The target is a DUF2294 family protein from an Actinomycetes bacterium.

Target sequence: MTSEFEIAPDPHAGRAQCISEDMAELYREQFGRTPGTTTTFFPSEDHVLVVLEDSMVPAERRAVQLGNARGVREARLAAQQACAEQFCGIVVAATGREVRAFTSAHDVQADVATEAFVLHPV

Starting nanobody, numbered sequentially along its chain: QVQLVESGGGLVRTGGSLRLSCAASGSIVRYNRRKWYRQAPGLQREWIATIYGGGVTLYASSVEGRFTGSRENEETVYLYLNNLEPEDTAVYYCEVRDYETAESYWGQGTQVTVSS

Here is the predicted structure of the unmutated complex.
């Protein structure tokens, strides 16, 4: 099997970088700290996936340590959904395309969040 | 080449209001997001507002409730500054981003001065 590392530059590289930066900013403003890492992928032309790691604040980490992982997860998901317009707005700005569906998740033990977007077909 | 022009700054008394304008033109045509920053003498540049495509907004906590961003069209966004305080004195800058290259473009800035 030969490597495909010589393929053309990723046409989404600039968009992915811009989405990651804007998502990190949104997280800082809405959740109180900038994630340690934010990475954006285009799994297909109609999908965007953002993975954010190390975004929880000390109070949330403490609450998980004290046995309230469920409460922290529920609060995070509610806050993520409350920001749906802003999350979708970031993707619309970078792609020029409307978002058909948006979902959020957060594994509070691993401190990994995801923001996933399905775009309307062109 | 993208060109940005901020305008609408000026001298205003505490409690007053101003409308800043950011007009962008050039090869970047669409619903690029616009960011507003400000910089007071001797301080770091501070992000204050983002206006995304479609007009959705996000604000820094330092200005939320007092400043309002809106998009007029593809070329122009506004930032309404209300209930101004002397601490809001700064040069206000607008930024646009080329999403293909991730390059940022800035205007020259517009001065806002708030007197007591």
């Amino acid at each position: 099997m030969t490597s495909e590392f010589e393929i053309a530059p990723d046409p989404h590289a600039g968009r992915a970088q811009c989405i990651s930066e804007d998502m990190a900013e949104l997280y800082r403003e809405q959740f109180g700290r900038t994630p340690g890492t934010t990475t954006t992928f285009f799994p297909s032309e109609d999908h965007v996936l953002v993975v954010l790691e190390d975004s929880m604040v000390p109070a949330e980490r403490r609450a998980v340590q004290l046995g309230n992982a469920r409460g922290v997860r529920e609060a995070r998901l509610a806050a993520q959904q409350a920001c749906a317009e802003q999350f979708c707005g970031i993707v619309v700005a970078a792609t020029g395309r409307e978002v058909r569906a948006f979902t959020s998740a957060h594994d509070v033990q691993a401190d990994v969040a995801t923001e996933a977007f399905v775009l309307h077909p062109v | 080449q993208v060109q940005l022009v901020e305008s609408g700054g000026g001298l205003v008394r505490t409690g007053g209001s101003l409308r800043l304008s950011c007009a962008a033109s050039g090869s970047i045509v669409r619903y690029n997001r616009r960011k507003w920053y400000r910089q007071a003498p001797g301080l770091q540049r501070e992000w204050i507002a983002t206006i995304y495509g479609g007009g959705v907004t996000l604000y820094a906590s330092s200005v939320e409730g007092r400043f309002t961003g809106s998009r007029e069209n593809e070329e122009t966004v506004y930032l309404y500054l209300n209930n101004l305080e002397p601490e809001d004195t700064a040069v206000y800058y607008c930024e646009v981003r080329d999403y293909e290259t991730a390059e940022s473009y800035w205007g020259q800035g517009t001065q806002v001065t708030v007197s007591s």

All structures and binding effects here come from computation, not from measurement.

What is the expected binding outcome of Tyr31Trp/Leu58Phe in the nanobody? Probably diminished binding. In CDR1, Tyr31 only grazes target Ala93, whereas the tryptophan rests against target Gly96. In CDR2, position 58 trades target Leu26 for Gln86, and the neighboring binder Thr57 loses its backbone hydrogen bond to that glutamine. The larger rings may fit less comfortably, and the starting design remains the parent.

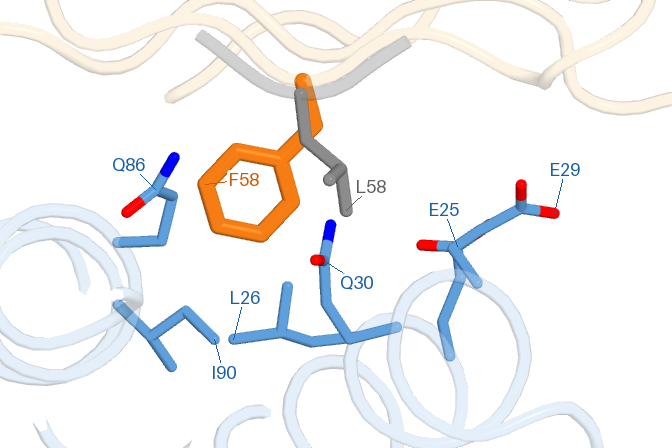
Leu58Phe near target Leu26, Gln86 and Ile90, with the old side chain gray, the new one orange and target residues blue. The close-ups each come from a single predicted structure, whose polar contacts are dashed; a bond that most other predictions lack is treated as absent in the text.

If Thr50His/Tyr52Thr/Arg97Tyr were the only difference from the parent, would binding remain the same? No, it is predicted to fall sharply. In the parent, Thr50 brushes target Glu25, Tyr52 lies against target Gly89 and Ile90, and CDR3's Arg97 touches target Cys18 and forms a salt bridge with Glu21. The candidate has no reliable pose, perhaps because it gives up a ring and a charge together.

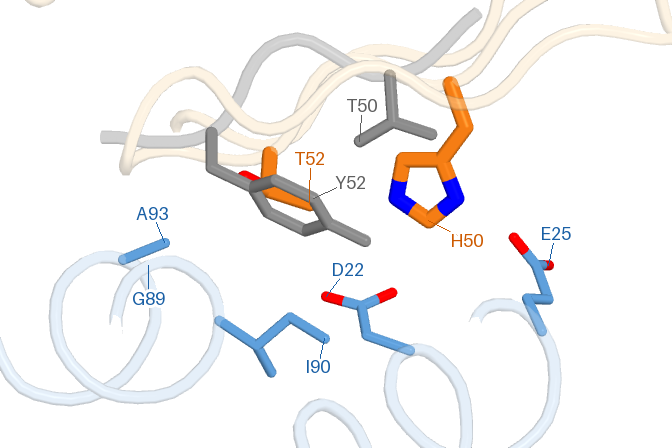
Tyr52Thr and Thr50His near target Asp22, Glu25, Gly89 and Ile90.

Is the Tyr99Arg candidate a stronger or weaker binder than the parent? Stronger, by prediction, so it becomes the parent. This CDR3 position keeps its backbone hydrogen bond to target Arg15 and its contact with Ala94, but leaves Cys18 and Ala93. The benefit may be indirect: binder Gly53 gains a backbone hydrogen bond to target Gly89, binder Leu58 reaches target Glu29, and binder Arg97 takes over from Lys35 in pairing with target Asp22.

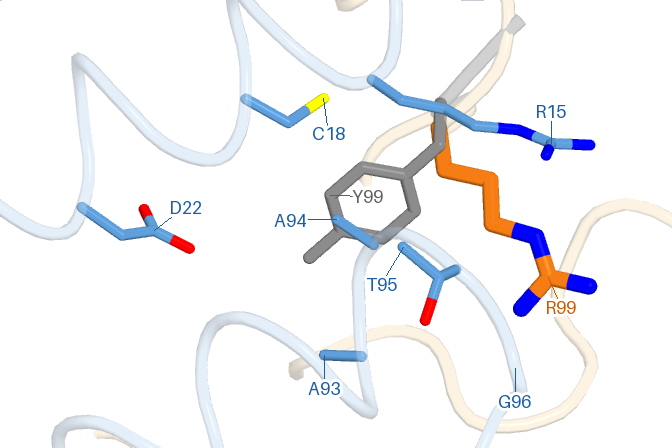
Tyr99Arg near target Arg15, Cys18, Ala93 and Ala94.

True or false: Arg97Leu/Ala102Pro would outperform the parent in binding the target. False, it is expected to underperform badly, and no dependable pose emerges. Leucine cannot reproduce Arg97's salt bridges to target Glu21 and Asp22. Proline, replacing an alanine that sits against target Gln17, may also constrain CDR3.

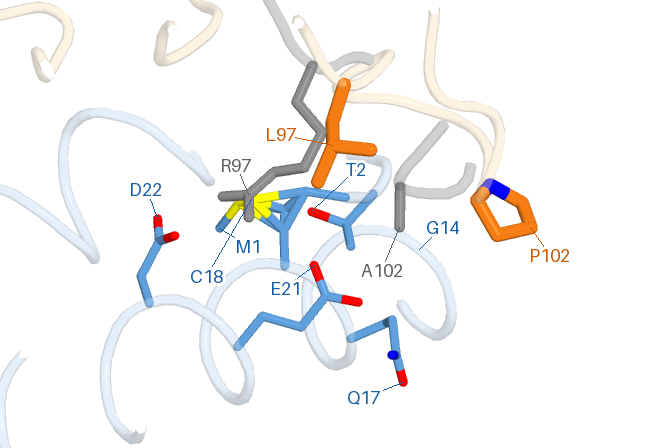
Arg97Leu and Ala102Pro near target Gln17, Cys18, Glu21 and Asp22.

Claim: Asn32Phe/Gly54Ile/Val56Leu is a better binder than the parent. Agree or disagree? Agree, it is predicted to bind better, and all three replacements are kept. Asn32 and Gly54 hardly reach the target, but Phe32 covers its Cys18, Ala93 and Ala94, and Ile54 its Gly89, Val92 and Ala93. Position 56 moves from target Glu85 and Gln86 to Gly89. The pose shifts: binder Tyr52 leaves target Gly89 and Ile90, binder Gly53 loses its hydrogen bond, and binder Arg33 and Lys35 gain salt bridges. Burying more of the target's nonpolar helix surface plausibly drives the gain.

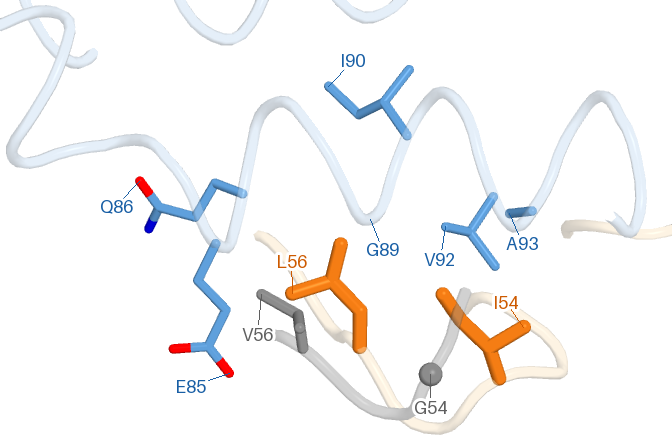
Val56Leu and Gly54Ile near target Gln86, Gly89, Val92 and Ala93.

What is the expected binding outcome of Tyr52Phe/Arg97Gly? Probably much diminished binding. In the shifted pose, Tyr52 hydrogen-bonds to target Asp22. Phenylalanine packs against target Asp22, Ile90 and Ala93 but lacks the hydroxyl for that bond, while glycine abandons Arg97's contacts with target Cys18 and Glu21. Either loss could be responsible, and a new salt bridge from binder Lys35 to target Glu21 does not compensate.

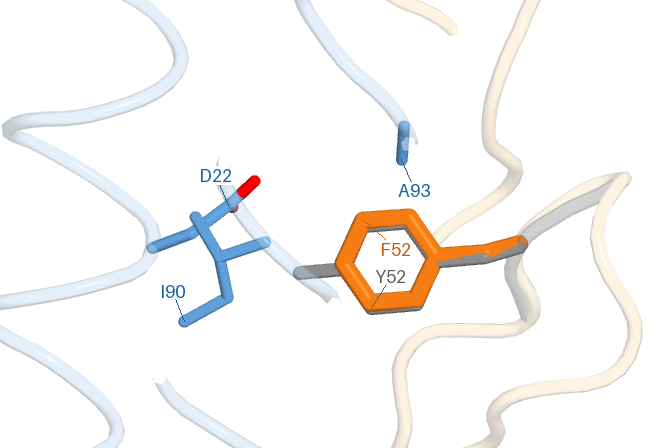
Tyr52Phe near target Asp22, Ile90 and Ala93.

If Gly53Asn/Leu58Ile were the only difference from the parent, would binding remain the same? No, it is predicted to increase, making this the new parent. Asn53 just reaches target Ala93, where glycine had no lasting contact. Ile58 keeps target Ile90 but releases Gln86, which binder Leu56 picks up, and binder Tyr52 settles against target Asp22. These small adjustments do not clearly explain the gain.

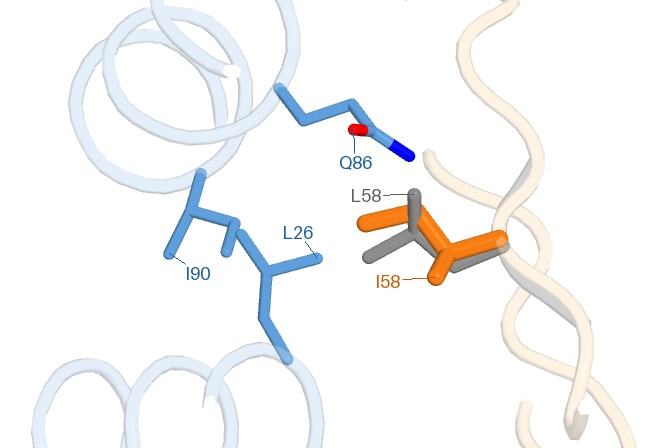
Leu58Ile near target Leu26, Gln86 and Ile90.

Is Lys35Asn/Ile58Asn a stronger or weaker binder than the parent? Much weaker in the prediction, with no trustworthy pose. Lys35 bridges target Asp22 and Glu25, and Ile58 leans on target Ile90. Asparagine supplies neither the positive charge for the first site nor the hydrocarbon surface for the second, which may explain the drop.

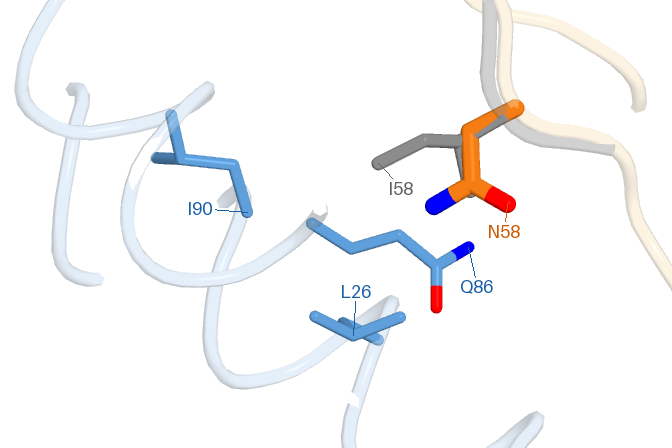
Ile58Asn, overlaid on the parent's pose, near target Leu26, Gln86 and Ile90.

True or false: Tyr52Asn/Glu100Tyr would outperform the parent. False, it is expected to fall far behind, again without a convincing pose. Asparagine is probably too small to match Tyr52, which both bonds to target Asp22 and covers Ile90 and Ala93. In CDR3, a neutral tyrosine cannot keep Glu100's salt bridge to target Arg15.

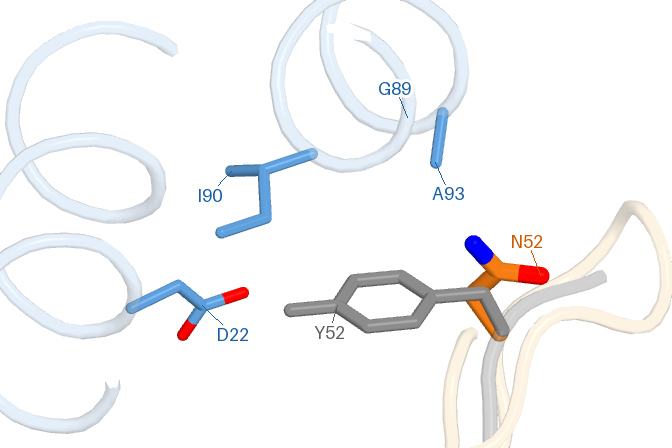
Tyr52Asn, overlaid on the parent's pose, near target Asp22, Ile90 and Ala93.

Claim: Lys35Gly/Arg99Asn is a better binder than the parent. Agree or disagree? Disagree; it is predicted to bind worse. Asn99 retains the backbone bond to target Arg15, removes a like charge beside it, and hydrogen-bonds to the backbone of target Ala94 instead of Ala93. The likelier cost is electrostatic: Gly35 forfeits the salt bridges to target Asp22 and Glu25, and binder Arg33 loses its link to target Glu21.

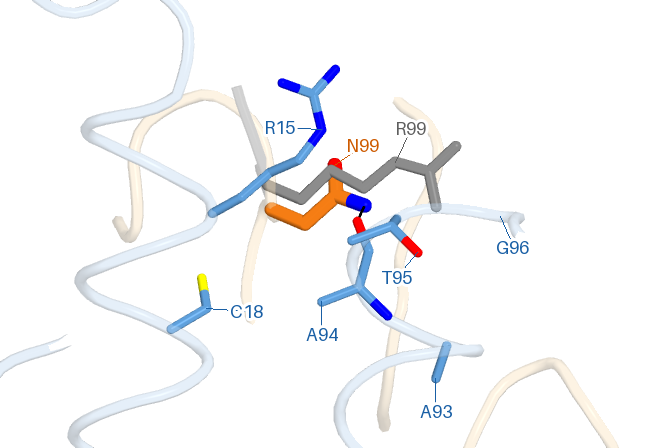
Arg99Asn near target Arg15, Ala93 and Ala94.

What is the expected binding outcome of Thr50Ser/Asn53Leu/Ile58Leu? Probably diminished binding. Serine skims target Glu25 as threonine did, Leu53 loses the light touch on target Ala93, and Leu58 adds target Gln86 to Ile90. Binder Lys35 and Ala102 also gain contacts, so the interface offers little explanation for the decline.

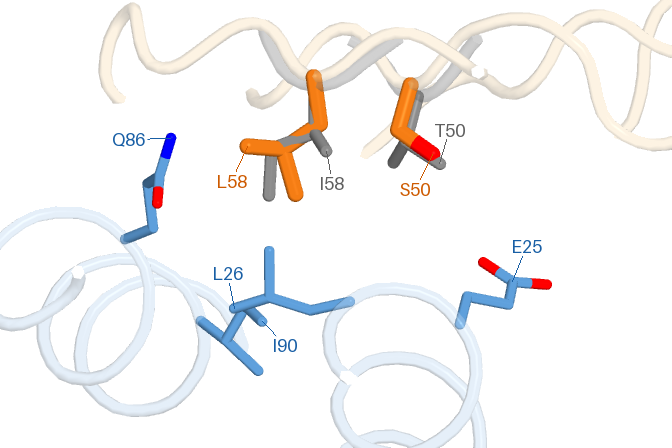
Ile58Leu and Thr50Ser near target Glu25, Gln86 and Ile90.

If Arg33Gly/Arg99Tyr were the only difference from the parent, would binding remain the same? Yes, it is predicted to stay about the same, and the parent is retained. Gly33 gives up salt bridges to target Glu21 and Asp22, but binder Arg97 steps in at Asp22. Tyr99 keeps the backbone bond to target Arg15, shedding both the like charge and the bond to target Ala93. Arg33 may be redundant, or the two replacements may offset each other.

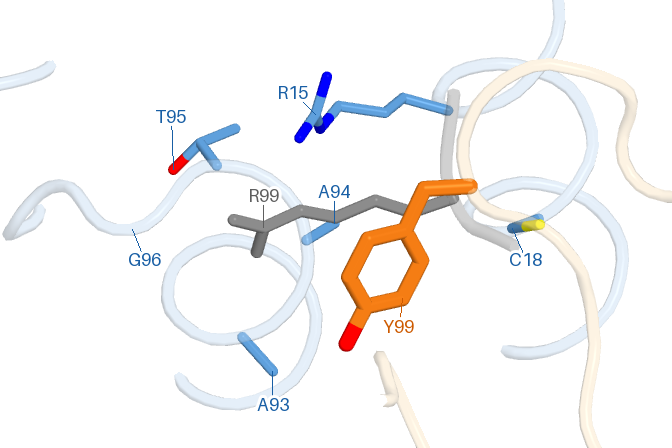
Arg99Tyr near target Arg15, Cys18, Ala93 and Ala94.

Is Arg30Thr a stronger or weaker binder than the parent? Neither; it is modelled as about on par and is not adopted. Neither side chain makes lasting contact from this CDR1 position, and a new contact between binder Ile58 and target Leu26 brings no evident benefit.

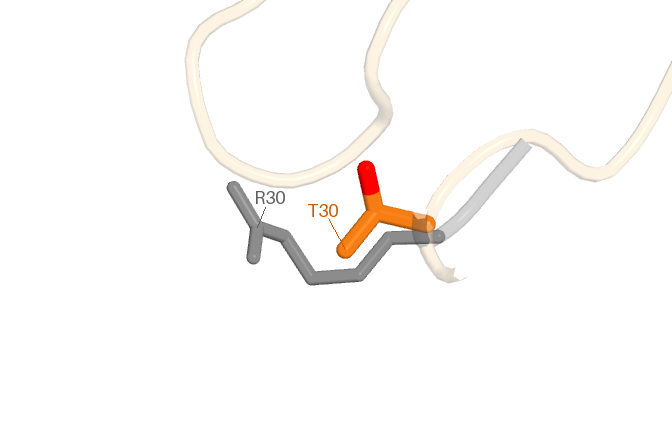
Arg30Thr, with no target residue close enough to be drawn.

True or false: Tyr52Trp/Ala102Asn would outperform the parent. False, it is predicted to underperform by a wide margin. Tryptophan preserves the hydrogen bond to target Asp22 and the packing on Ile90 and Ala93, while Asn102 adds target Gly14 to Gln17. However, binder Ile58 slides from target Ile90 to Leu26, and framework Ser61 loses a hydrogen bond to target Glu29. The bulkier ring may displace its neighbors, though the contacts hardly account for so large a drop.

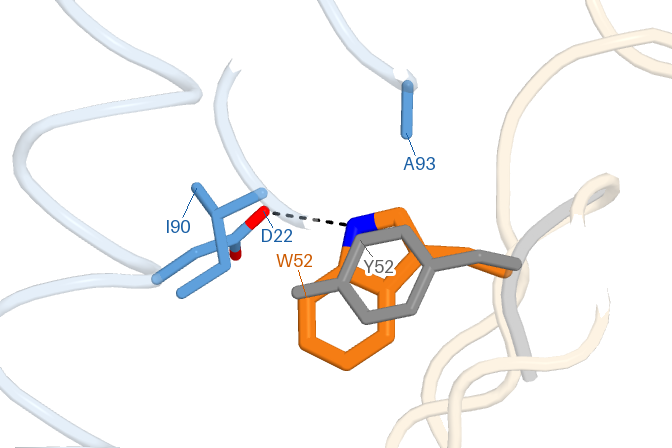
Tyr52Trp near target Asp22, Ile90 and Ala93.

Claim: Arg33Ser/Thr57Val is a better binder than the parent. Agree or disagree? Agree, it is computed to bind better and becomes the parent. Ser33 surrenders the salt bridges to target Glu21 and Asp22, and position 57 has no stable contact before or after. Yet binder Phe32 spreads onto target Asp22 and Ile90, and binder Asn53 replaces Arg99 in bonding to the backbone of target Ala93. Although binder Trp47 and Leu56 each lose a contact, removing the long arginine may let the ring seat better.

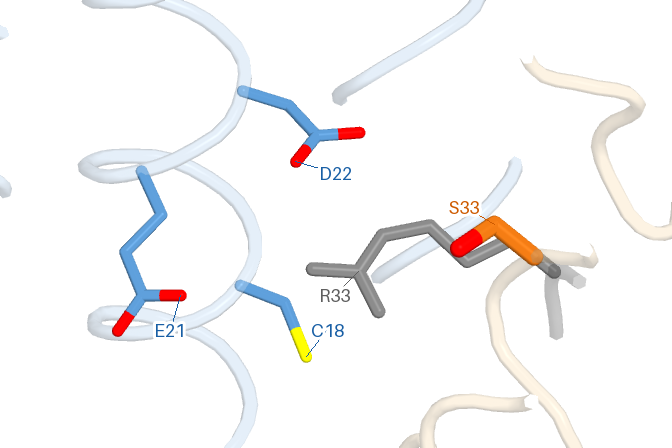
Arg33Ser near target Cys18, Glu21 and Asp22.

What is the expected binding outcome of Ile54Leu/Glu100Gln? Probably greatly diminished binding. Leucine retains target Val92 but loses Gly89 and Ala93, and glutamine exchanges the salt bridge to target Arg15 for faint contact with Gly14 and Arg15. Both replacements look conservative, but branching and charge could each matter here.

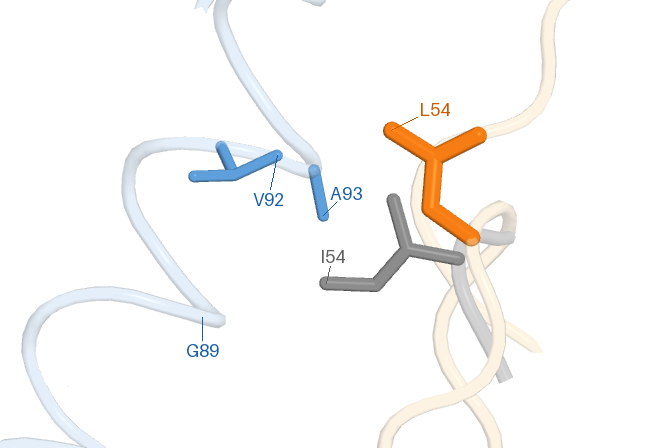
Ile54Leu near target Gly89, Val92 and Ala93.

If Asn53Thr/Tyr59Phe were the only difference from the parent, would binding remain the same? No, it is expected to decrease. The shorter threonine loses Asn53's hydrogen bond to the backbone of target Ala93 and most of its packing there. Position 59 only brushes target Glu29 with either ring, so Asn53 seems the more important loss.

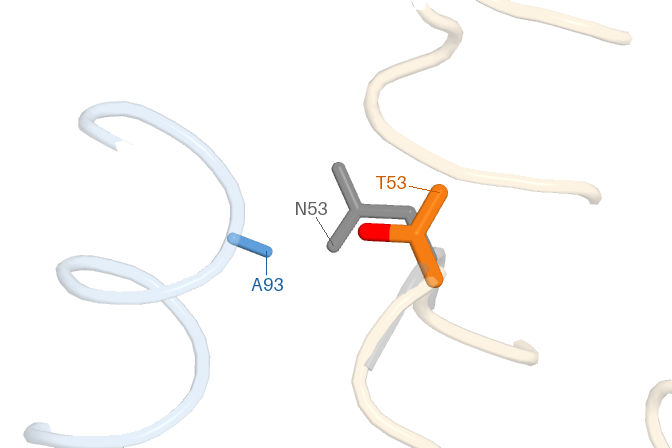
Asn53Thr near target Ala93.

Is Phe32Asn a stronger or weaker binder than the parent? Weaker, by prediction. Phe32 spans target Cys18, Asp22, Ile90, Ala93 and Ala94, while asparagine holds none of them. Binder Asn53 also loses its bond to target Ala93, and new hydrogen bonds from binder Arg99 and Glu100 do not make up the difference. This lone reversion supports the value of the ring wedged against two target helices.

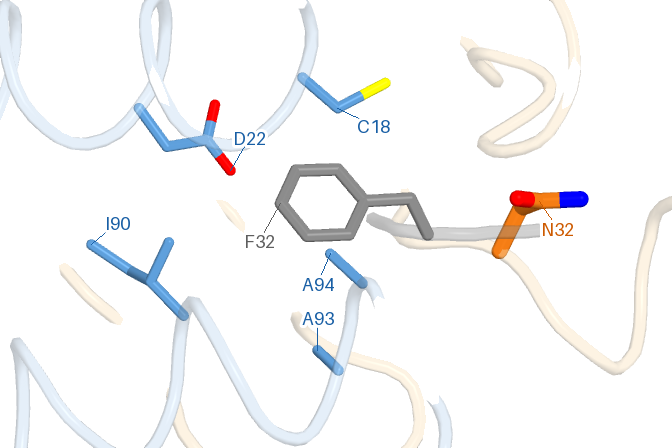
Phe32Asn near target Cys18, Asp22, Ile90, Ala93 and Ala94.

True or false: Tyr52Arg would outperform the parent. False, it is predicted to do far worse, with no credible pose. Arginine might seem a good partner for target Asp22, but Tyr52 also lies against nonpolar target Ile90 and Ala93. A flexible, charged side chain probably fits that spot poorly.

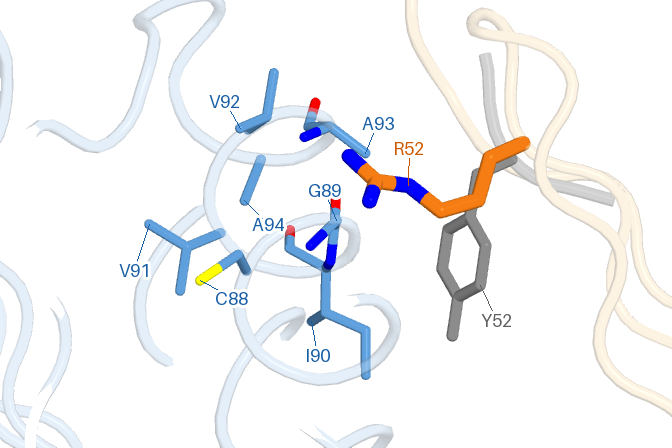
Tyr52Arg, overlaid on the parent's pose, near target Gly89, Ile90 and Ala93.

The best design overall is the Arg33Ser/Thr57Val candidate, which also inherits Asn32Phe/Gly53Asn/Gly54Ile/Val56Leu/Leu58Ile/Tyr99Arg. Its modelled interface is confident, and it is predicted to bind far better than the starting nanobody.

Final sequence: QVQLVESGGGLVRTGGSLRLSCAASGSIVRYFSRKWYRQAPGLQREWIATIYNIGLVIYASSVEGRFTGSRENEETVYLYLNNLEPEDTAVYYCEVRDRETAESYWGQGTQVTVSS

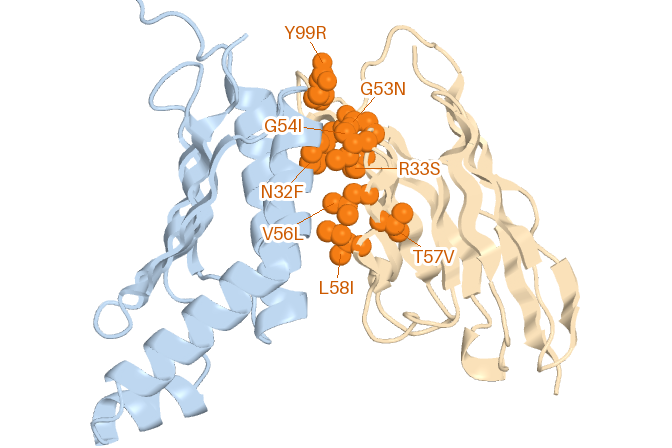
The final complex, with the target pale blue, the binder pale orange and side chains that differ from the start as orange spheres.

The predictions favor a binder that covers the target's nonpolar patch, from Cys18 across to Gly89, Ile90, Val92, Ala93 and Ala94, and matches the charges beside it. On the binder, that means an aromatic Phe32, aliphatic side chains at 54, 56 and 58, and Asn53 to reach the backbone of target Ala93. Tyr52 combines packing with a hydrogen bond to target Asp22, and every candidate replacing it fares far worse, though only arginine is tried alone.

The favored charges are positive at binder Lys35 and Arg97, facing target Glu21, Asp22 and Glu25, and negative at binder Glu100, facing target Arg15. The evidence for each comes from combined replacements. Binder positions 30 and 99 appear more tolerant, and a small residue serves at 33 despite the lost salt bridges. The predictions argue against stripping the ring from 32, substituting Tyr52, or neutralizing Lys35, Arg97 or Glu100.